The target is the peptidoglycan binding-like domain-containing protein: MDIQEDTLAPIVIDLGTARKGQLDESWLRMFGGWIKILLKSMFGDVDIPVKVRGTPSEIRSFAGALNGEKNYMQALQQYGLNDKKTYANKYTLNKSIEKFEKTTGLKWPFK

The starting binder is a nanobody, numbered sequentially along its chain: QVQLQESGGGLVQPGGSLRLSCAASGTTVGDGFFGWYRQAPGKERELVASIFPDGTTFYAESVEGRFTISRDNVKNTLYLQMNSLKPEDTAMYYCRDLESGSWGQGTQVTVSS

Co-folded model of the target and the binder:
Amino acid sequence: MDIQEDTLAPIVIDLGTARKGQLDESWLRMFGGWIKILLKSMFGDVDIPVKVRGTPSEIRSFAGALNGEKNYMQALQQYGLNDKKTYANKYTLNKSIEKFEKTTGLKWPFK
Amino acid sequence: QVQLQESGGGLVQPGGSLRLSCAASGTTVGDGFFGWYRQAPGKERELVASIFPDGTTFYAESVEGRFTISRDNVKNTLYLQMNSLKPEDTAMYYCRDLESGSWGQGTQVTVSS
């Protein structure tokens, strides 16, 4: 999935790194760092093109976890910490993260 | 305003070393998200190394083991140590503040025999 086609080469995030036997601690720390930045860029002005690779289920679970983070942050902002809608979004996010981790073998960087 | 100024480029023989510097103002290098990019003629500008606020580093596969990104909080300066240089490393090198998107003007590195 290409975010932008111009003079910047995209960062490649390969969700299949664990199943290809290429996972190590350095890769996991780098993945966590890029997820933090990707989430920030969804709301900021910084352009960091990203290409995501993986099986359809890996990509769907990744998109699910990202969308879950977005929805939780929006609920927290709109309803506050102590609200049933915020609790519901946190629960859904946690389930999306569990699915991502099971599907990919990767660790999600937020808890 | 964020301002970034690279220095340290030059002409070097294959196998040689260079250290690039990026002096920053209007931002704090020590707890920021910074990167070094390079652009060879006719090619896309590519990220070669980055350092995250927590100190975690990233390297492009083509430079892994040869390049080291670091920072000096006292001088507010980002560094790229480049060892075992190859002709393929020839490019204009840029530092970037990845939170603001600001670029330096670049410093040329030329590796030729």

All structures and effects on binding described here come from computational prediction, not laboratory measurement.

In the first trial, the D54L+L98E variant will presumably bind more weakly than the parent sequence. The binder's D54, in CDR2, only grazes target K36, while its L98, in CDR3, grazes target V46 and I48. The changes remove a negative charge near a lysine and add one beside hydrophobic side chains. Either could be unfavorable, but the variant has no reliable placement on the target to check this against.

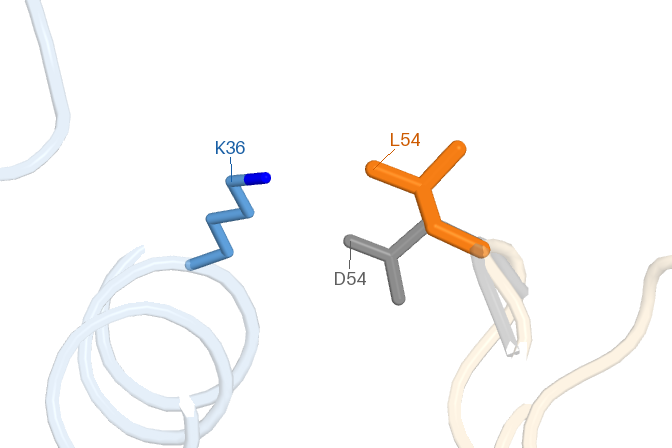
D54L near target K36, overlaid on the parent's pose, with the old side chain gray, the new one orange and target residues blue. Dashes in these pictures mark polar contacts in a single prediction; the text goes by what most predictions agree on, which may be fewer bonds.

Modeling suggests that with F33E+F52W the binder loses affinity. Its F33, in CDR1, rests against target I37, and its F52, in CDR2, against target G33 and I37. Glutamate brings charge to this nonpolar stretch of helix and tryptophan brings extra bulk. The variant's position becomes uncertain, so either may be responsible.

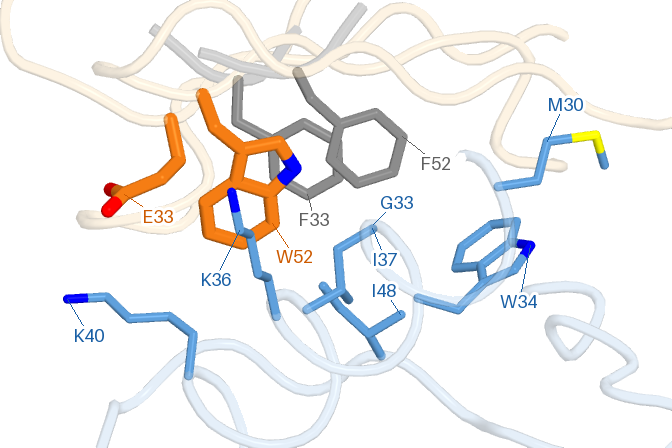
F33E+F52W beside target M30, G33, W34, K36, I37, K40 and I48.

The T56S+R96P variant's engagement with the target likely fades sharply. Binder T56, in CDR2, leans on target R29, and binder R96, at the base of CDR3, brushes target L8, V46 and D47. Serine gives up a methyl group, while proline restricts the backbone and may distort the loop. No dependable arrangement emerges.

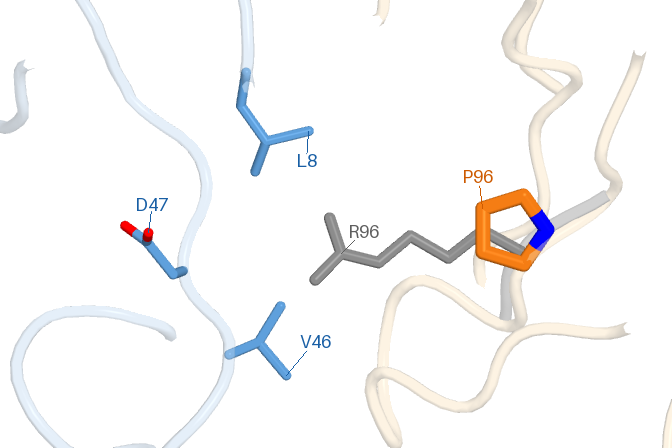
R96P overlaid on the parent's pose, near target L8, V46 and D47.

Our model suggests that F52Y+R96G greatly hinders recognition. Tyrosine adds a hydroxyl to the ring that lies against target G33 and I37, and glycine removes the binder's arginine side chain altogether. With no trustworthy complex, the cost of adding polarity cannot be separated from that of losing the arginine.

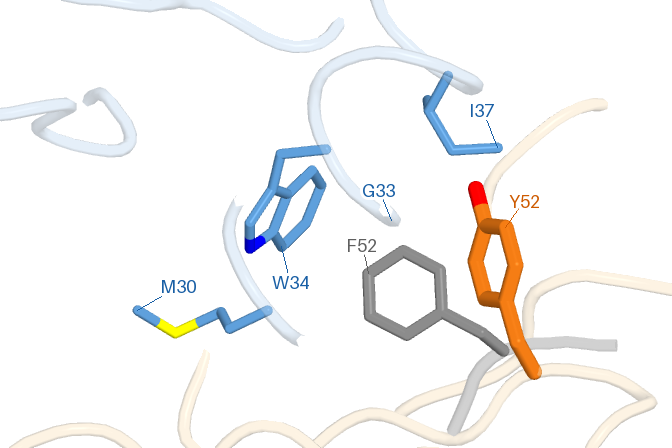
F52Y overlaid on the parent's pose, near target M30, G33, W34 and I37.

The S50L+D54S variant will presumably bind far more weakly than the parent sequence. In the binder's CDR2, S50 just reaches target W34 and D54 just reaches target K36. Leucine could crowd the tryptophan, and serine gives up the charge near the lysine. These remain guesses, since the variant cannot be placed reliably.

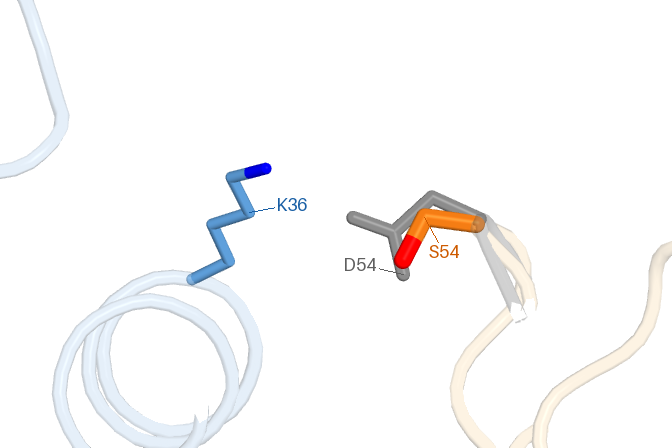
D54S overlaid on the parent's pose, near target K36.

With F52G+R96L, modeling suggests a large loss of affinity. Glycine leaves no side chain to cover target G33 and I37, and leucine replaces the positive charge near target D47 with a branched hydrocarbon. Again, the binder finds no convincing position.

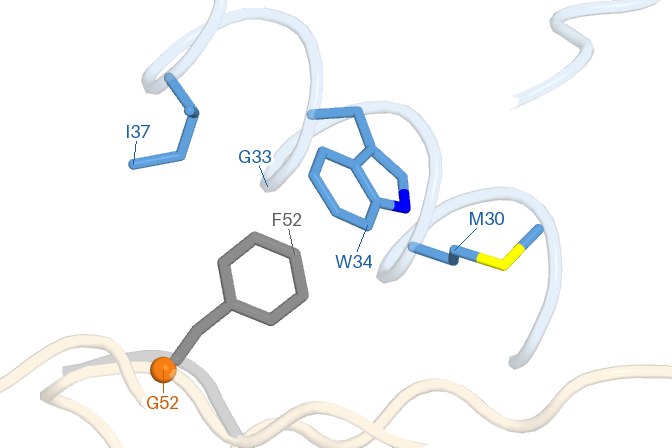
F52G overlaid on the parent's pose, near target M30, G33, W34 and I37.

The F52T+L98F variant's engagement with the target likely intensifies greatly. Where L98 only skimmed target V46 and I48, F98 settles against target W34, I37 and I48, a hydrophobic patch well suited to an aromatic ring. The smaller T52 meets target M30 instead of G33 and I37.

The whole binder shifts as well. Its F33 gains target M30 and G33, and its D54 forms a salt bridge with target R29, while its F58 leaves target W34 and its E99 loses a salt bridge to target K40. Less bulk in CDR2 and more in CDR3 may seat it better, though neither change is tested alone. This variant becomes the parent sequence.

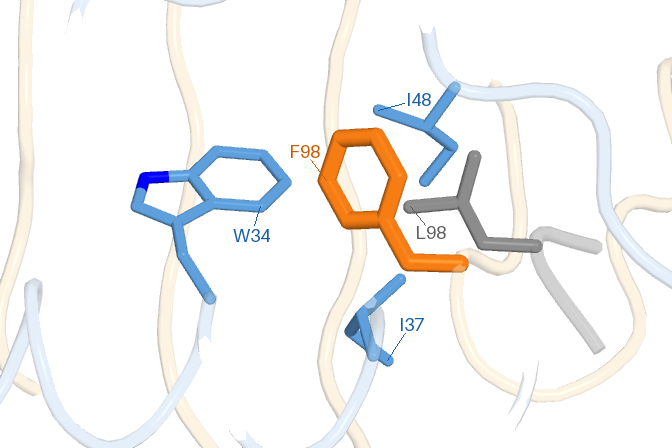
L98F beside target W34, I37 and I48.

Our model suggests that R96V+F98I severely hinders recognition. In the new parent sequence, R96 hydrogen-bonds to the backbone of target D47, which valine's side chain cannot do. Isoleucine keeps position 98 hydrophobic but lacks the broad ring that spans target W34, I37 and I48. The variant's placement is unreliable, but hydrophobicity alone may not be enough here.

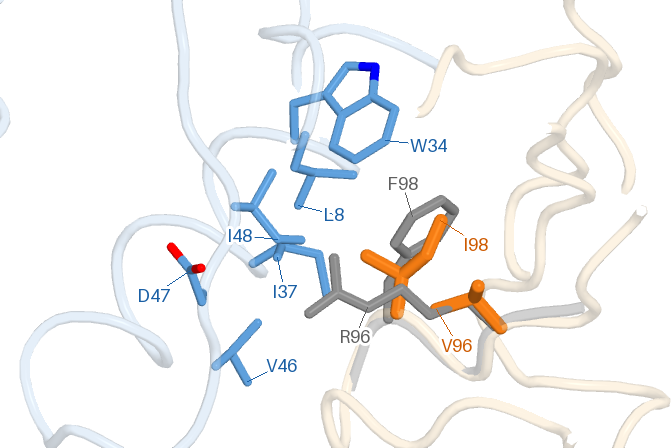
R96V+F98I overlaid on the parent's pose, near target L8, W34, I37, V46, D47 and I48.

The D54F+F58Y variant will presumably bind much more weakly than the parent sequence. Phenylalanine cannot keep the binder's salt bridge from D54 to target R29, and tyrosine adds a hydroxyl to the CDR2 ring resting on target M30. Losing the charge pair is a plausible cause, but no firm structure confirms it.

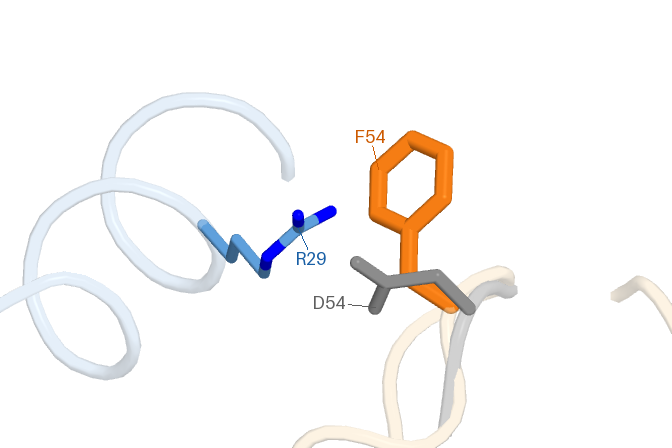
D54F overlaid on the parent's pose, near target R29.

Modeling suggests that R96K+G101F costs the binder much of its affinity. Lysine keeps the charge but is shorter than arginine and may miss the backbone of target D47. Binder G101, in CDR3, grazes target V46, and a ring there demands both room and a less flexible backbone. The resulting complex is too uncertain to tell which matters.

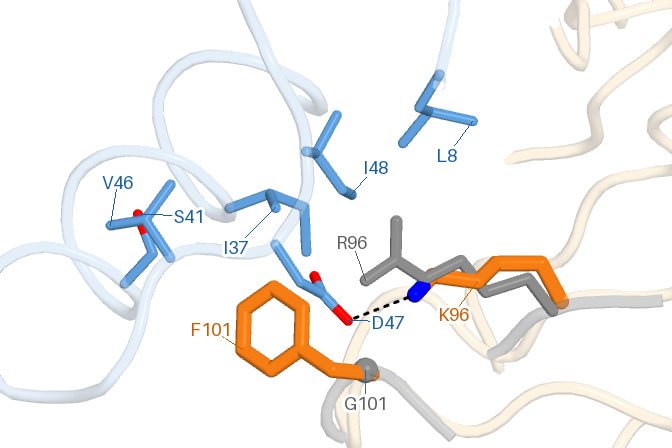
R96K+G101F beside target L8, I37, S41, V46, D47 and I48.

The F33L+S100G variant's engagement likely fades steeply. Binder F33 now lies across target M30, G33, W34 and I37, and a flat ring probably covers this helix face better than leucine can. Binder S100, in CDR3, only brushes target D45 and V46, although glycine could loosen the loop. No reliable arrangement is found.

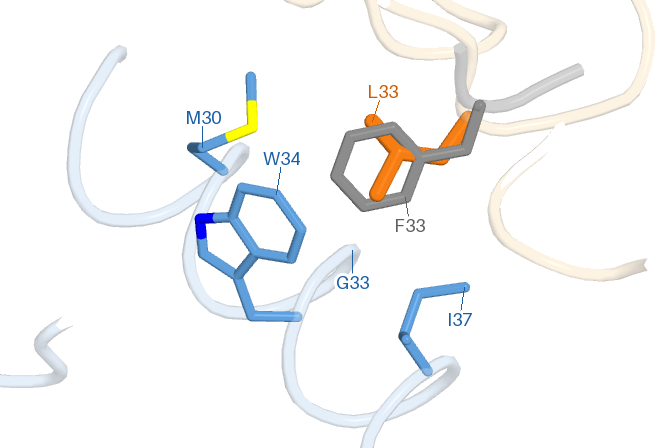
F33L beside target M30, G33, W34 and I37.

Our model suggests that T56G+R96M enhances recognition. Binder T56 presses against target S26 and R29, whereas G56 only skims those residues and M30. M96 trades the hydrogen bond to target D47 for nonpolar contact with target I48. Meanwhile, binder S50 gains target M30, and binder D54 exchanges its salt bridge with target R29 for close contact and a hydrogen bond involving the backbone. Glycine may let CDR2 settle more snugly, though the changes share the credit. Both enter the parent sequence.

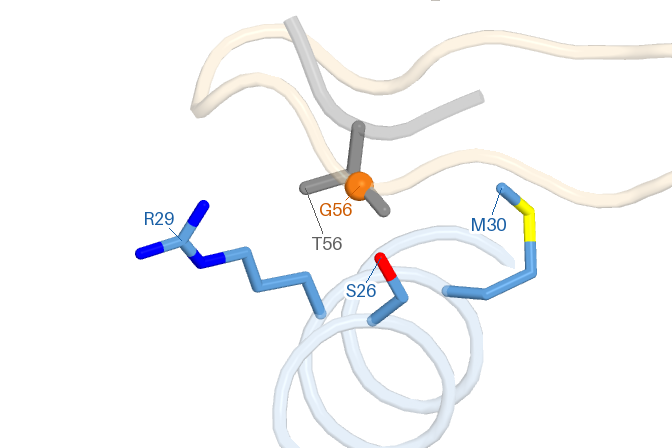
T56G beside target S26, R29 and M30.

The D31R+T52F variant will presumably bind far more weakly than the parent sequence. Binder position 31, in CDR1, makes no lasting contact with either side chain. The restored F52 reaches target G33 as well as M30, but the binder's F33 and S50 both lose M30. Its D54 also reverts from the hydrogen bond to a salt bridge with target R29. The ring seems to displace its neighbors, although the charge reversal could contribute.

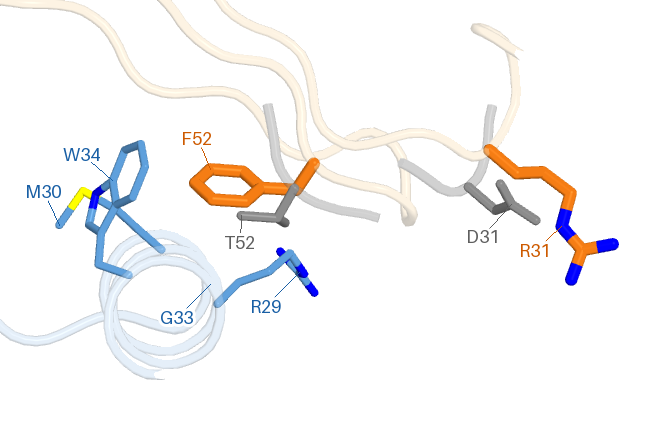
D31R+T52F with target R29, M30, G33 and W34.

With F58W+G101L, modeling suggests that affinity drops heavily. W58 rests on target M30 as F58 does, and L101 makes fuller contact than glycine, reaching target V46 and I48. However, binder D54 loses its hydrogen bond to target R29. The contacts do not fully explain so large a drop, and added hydrophobic contact evidently need not improve a prediction.

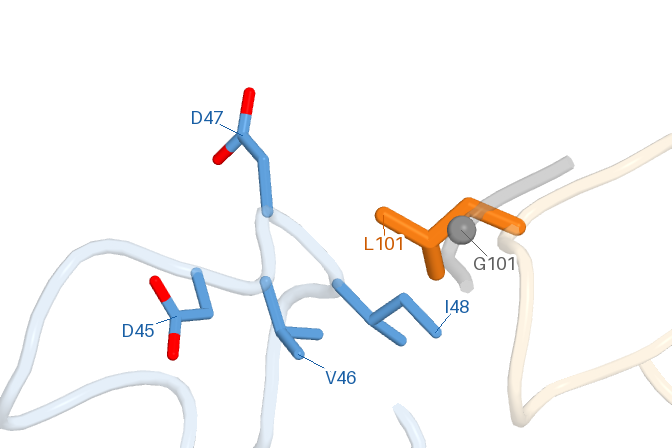
G101L beside target D45, V46, D47 and I48.

The S50R+D54L variant's engagement likely weakens drastically. The binder's small S50 sits against target M30, where a long, charged arginine may not fit. Leucine removes the acidic side chain of D54 from beside target R29. Both are plausible liabilities, and the variant has no dependable placement.

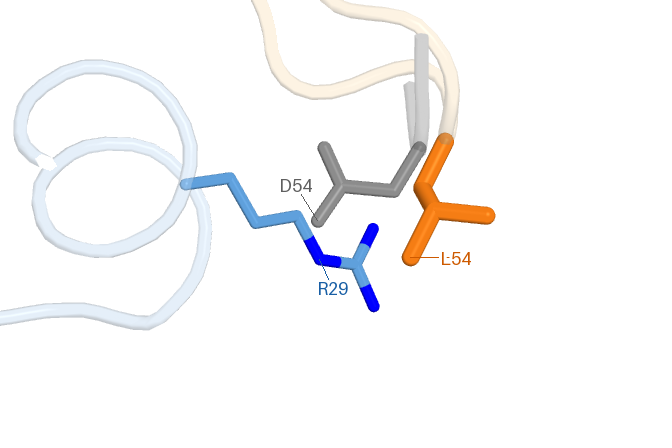
D54L overlaid on the parent's pose, near target R29.

Our model suggests that D54T+G56L strongly hinders recognition. Threonine is polar but offers target R29 no opposite charge. Leucine adds bulk where the binder's glycine passes close to target S26, R29 and M30. The complex is uncertain, though the result is consistent with a CDR2 turn that has little room to spare.

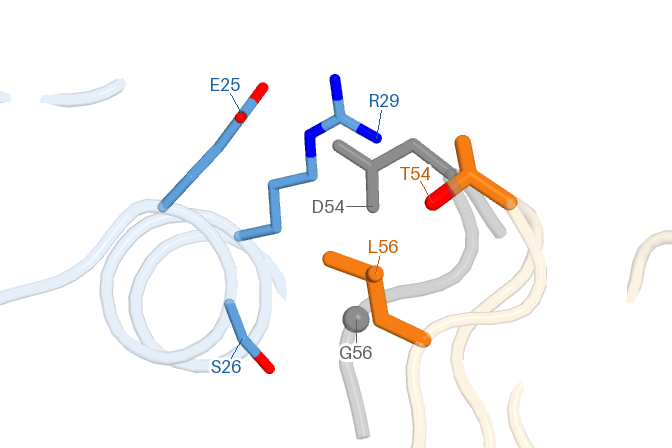
D54T+G56L beside target E25, S26 and R29.

The S50D+I51V variant will presumably bind much more weakly than the parent sequence. Aspartate places a charge against the nonpolar side chain of target M30. Binder I51 only grazes that methionine, so shortening it to valine may matter more to the support of CDR2. No credible placement distinguishes these explanations.

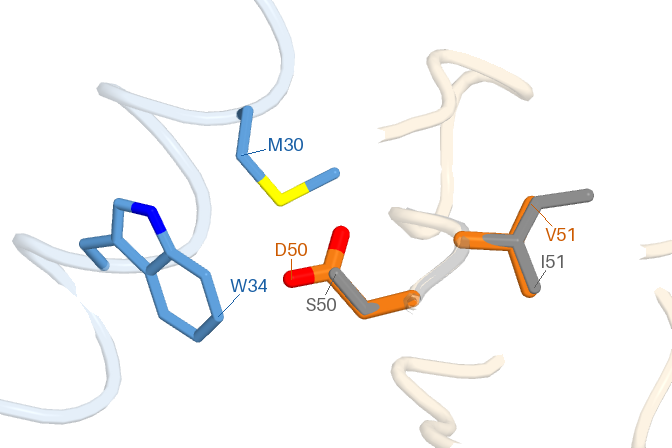
S50D+I51V overlaid on the parent's pose, near target M30 and W34.

Modeling suggests that F58D+E99T brings a major loss of affinity. D58 still touches target M30, but with a carboxylate in place of a hydrophobic ring. In CDR3, the parent's E99 forms a salt bridge with target K36, whereas T99 merely leans on target K40. Binder T57 gains a hydrogen bond to target S26 involving the backbone, apparently too little compensation.

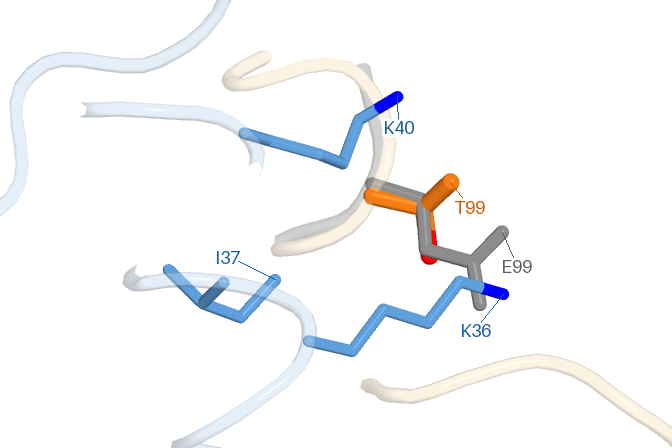
E99T beside target K36, I37 and K40.

The M96R+S100N variant's engagement with the target likely intensifies. The returning R96 gives up methionine's contact with target I48 and restores the hydrogen bond to the backbone of target D47. N100, like serine, only skims target V46, so the contacts reveal no role for it. The recovered bond may explain the gain, which would hint that T56G drove the earlier improvement, but neither is isolated. Both changes are kept.

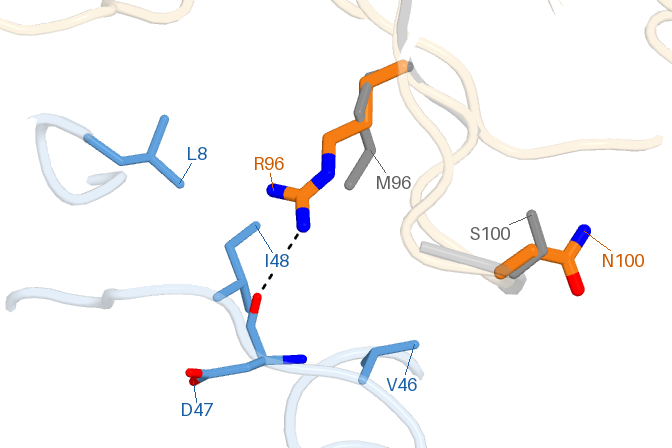
M96R+S100N beside target L8, V46, D47 and I48.

This variant, the starting binder with F52T+T56G+L98F+S100N, is the best overall. It is predicted to bind far better than the start, with a confidently modeled interface.

Its sequence is: QVQLQESGGGLVQPGGSLRLSCAASGTTVGDGFFGWYRQAPGKERELVASITPDGGTFYAESVEGRFTISRDNVKNTLYLQMNSLKPEDTAMYYCRDFENGSWGQGTQVTVSS

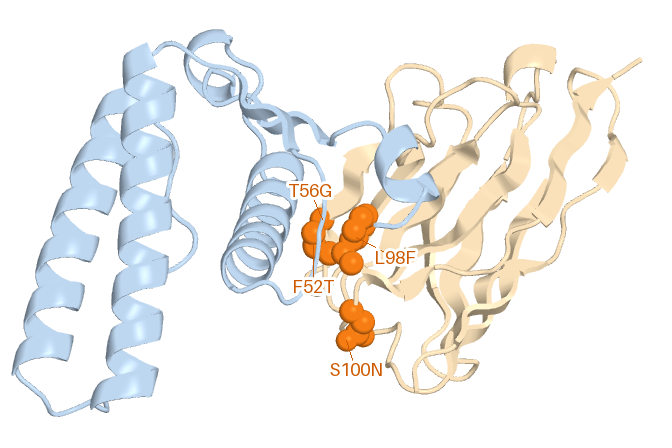
The final complex, with the target pale blue, the binder pale orange and side chains that differ from the start as orange spheres.

The predictions favor a binder that covers the target's hydrophobic helix face with well-placed aromatic rings: F33 across M30, G33, W34 and I37, F98 against W34, I37 and I48, and F58 on M30. They favor small residues in CDR2, with the binder's S50 and T52 against target M30 and glycine at position 56. Around this core, they favor polar partners: binder D54 for target R29, E99 for target K36, and R96 for the backbone of target D47, although methionine is tolerated at 96.

The framework also contributes, though no trial varies these positions. Binder R45 makes backbone hydrogen bonds with target T7 and A9, and binder E44 rests on the same residues. The binder's Y37, R45 and W103 meet target L8, and its L47 meets target W34.

The predictions disfavor bulk at binder positions 50, 52, 56 and 101, charges against the hydrophobic patch, replacing the phenylalanines at 33, 58 and 98, and giving up D54. Because every trial pairs two changes, these preferences are inferences from the overall pattern.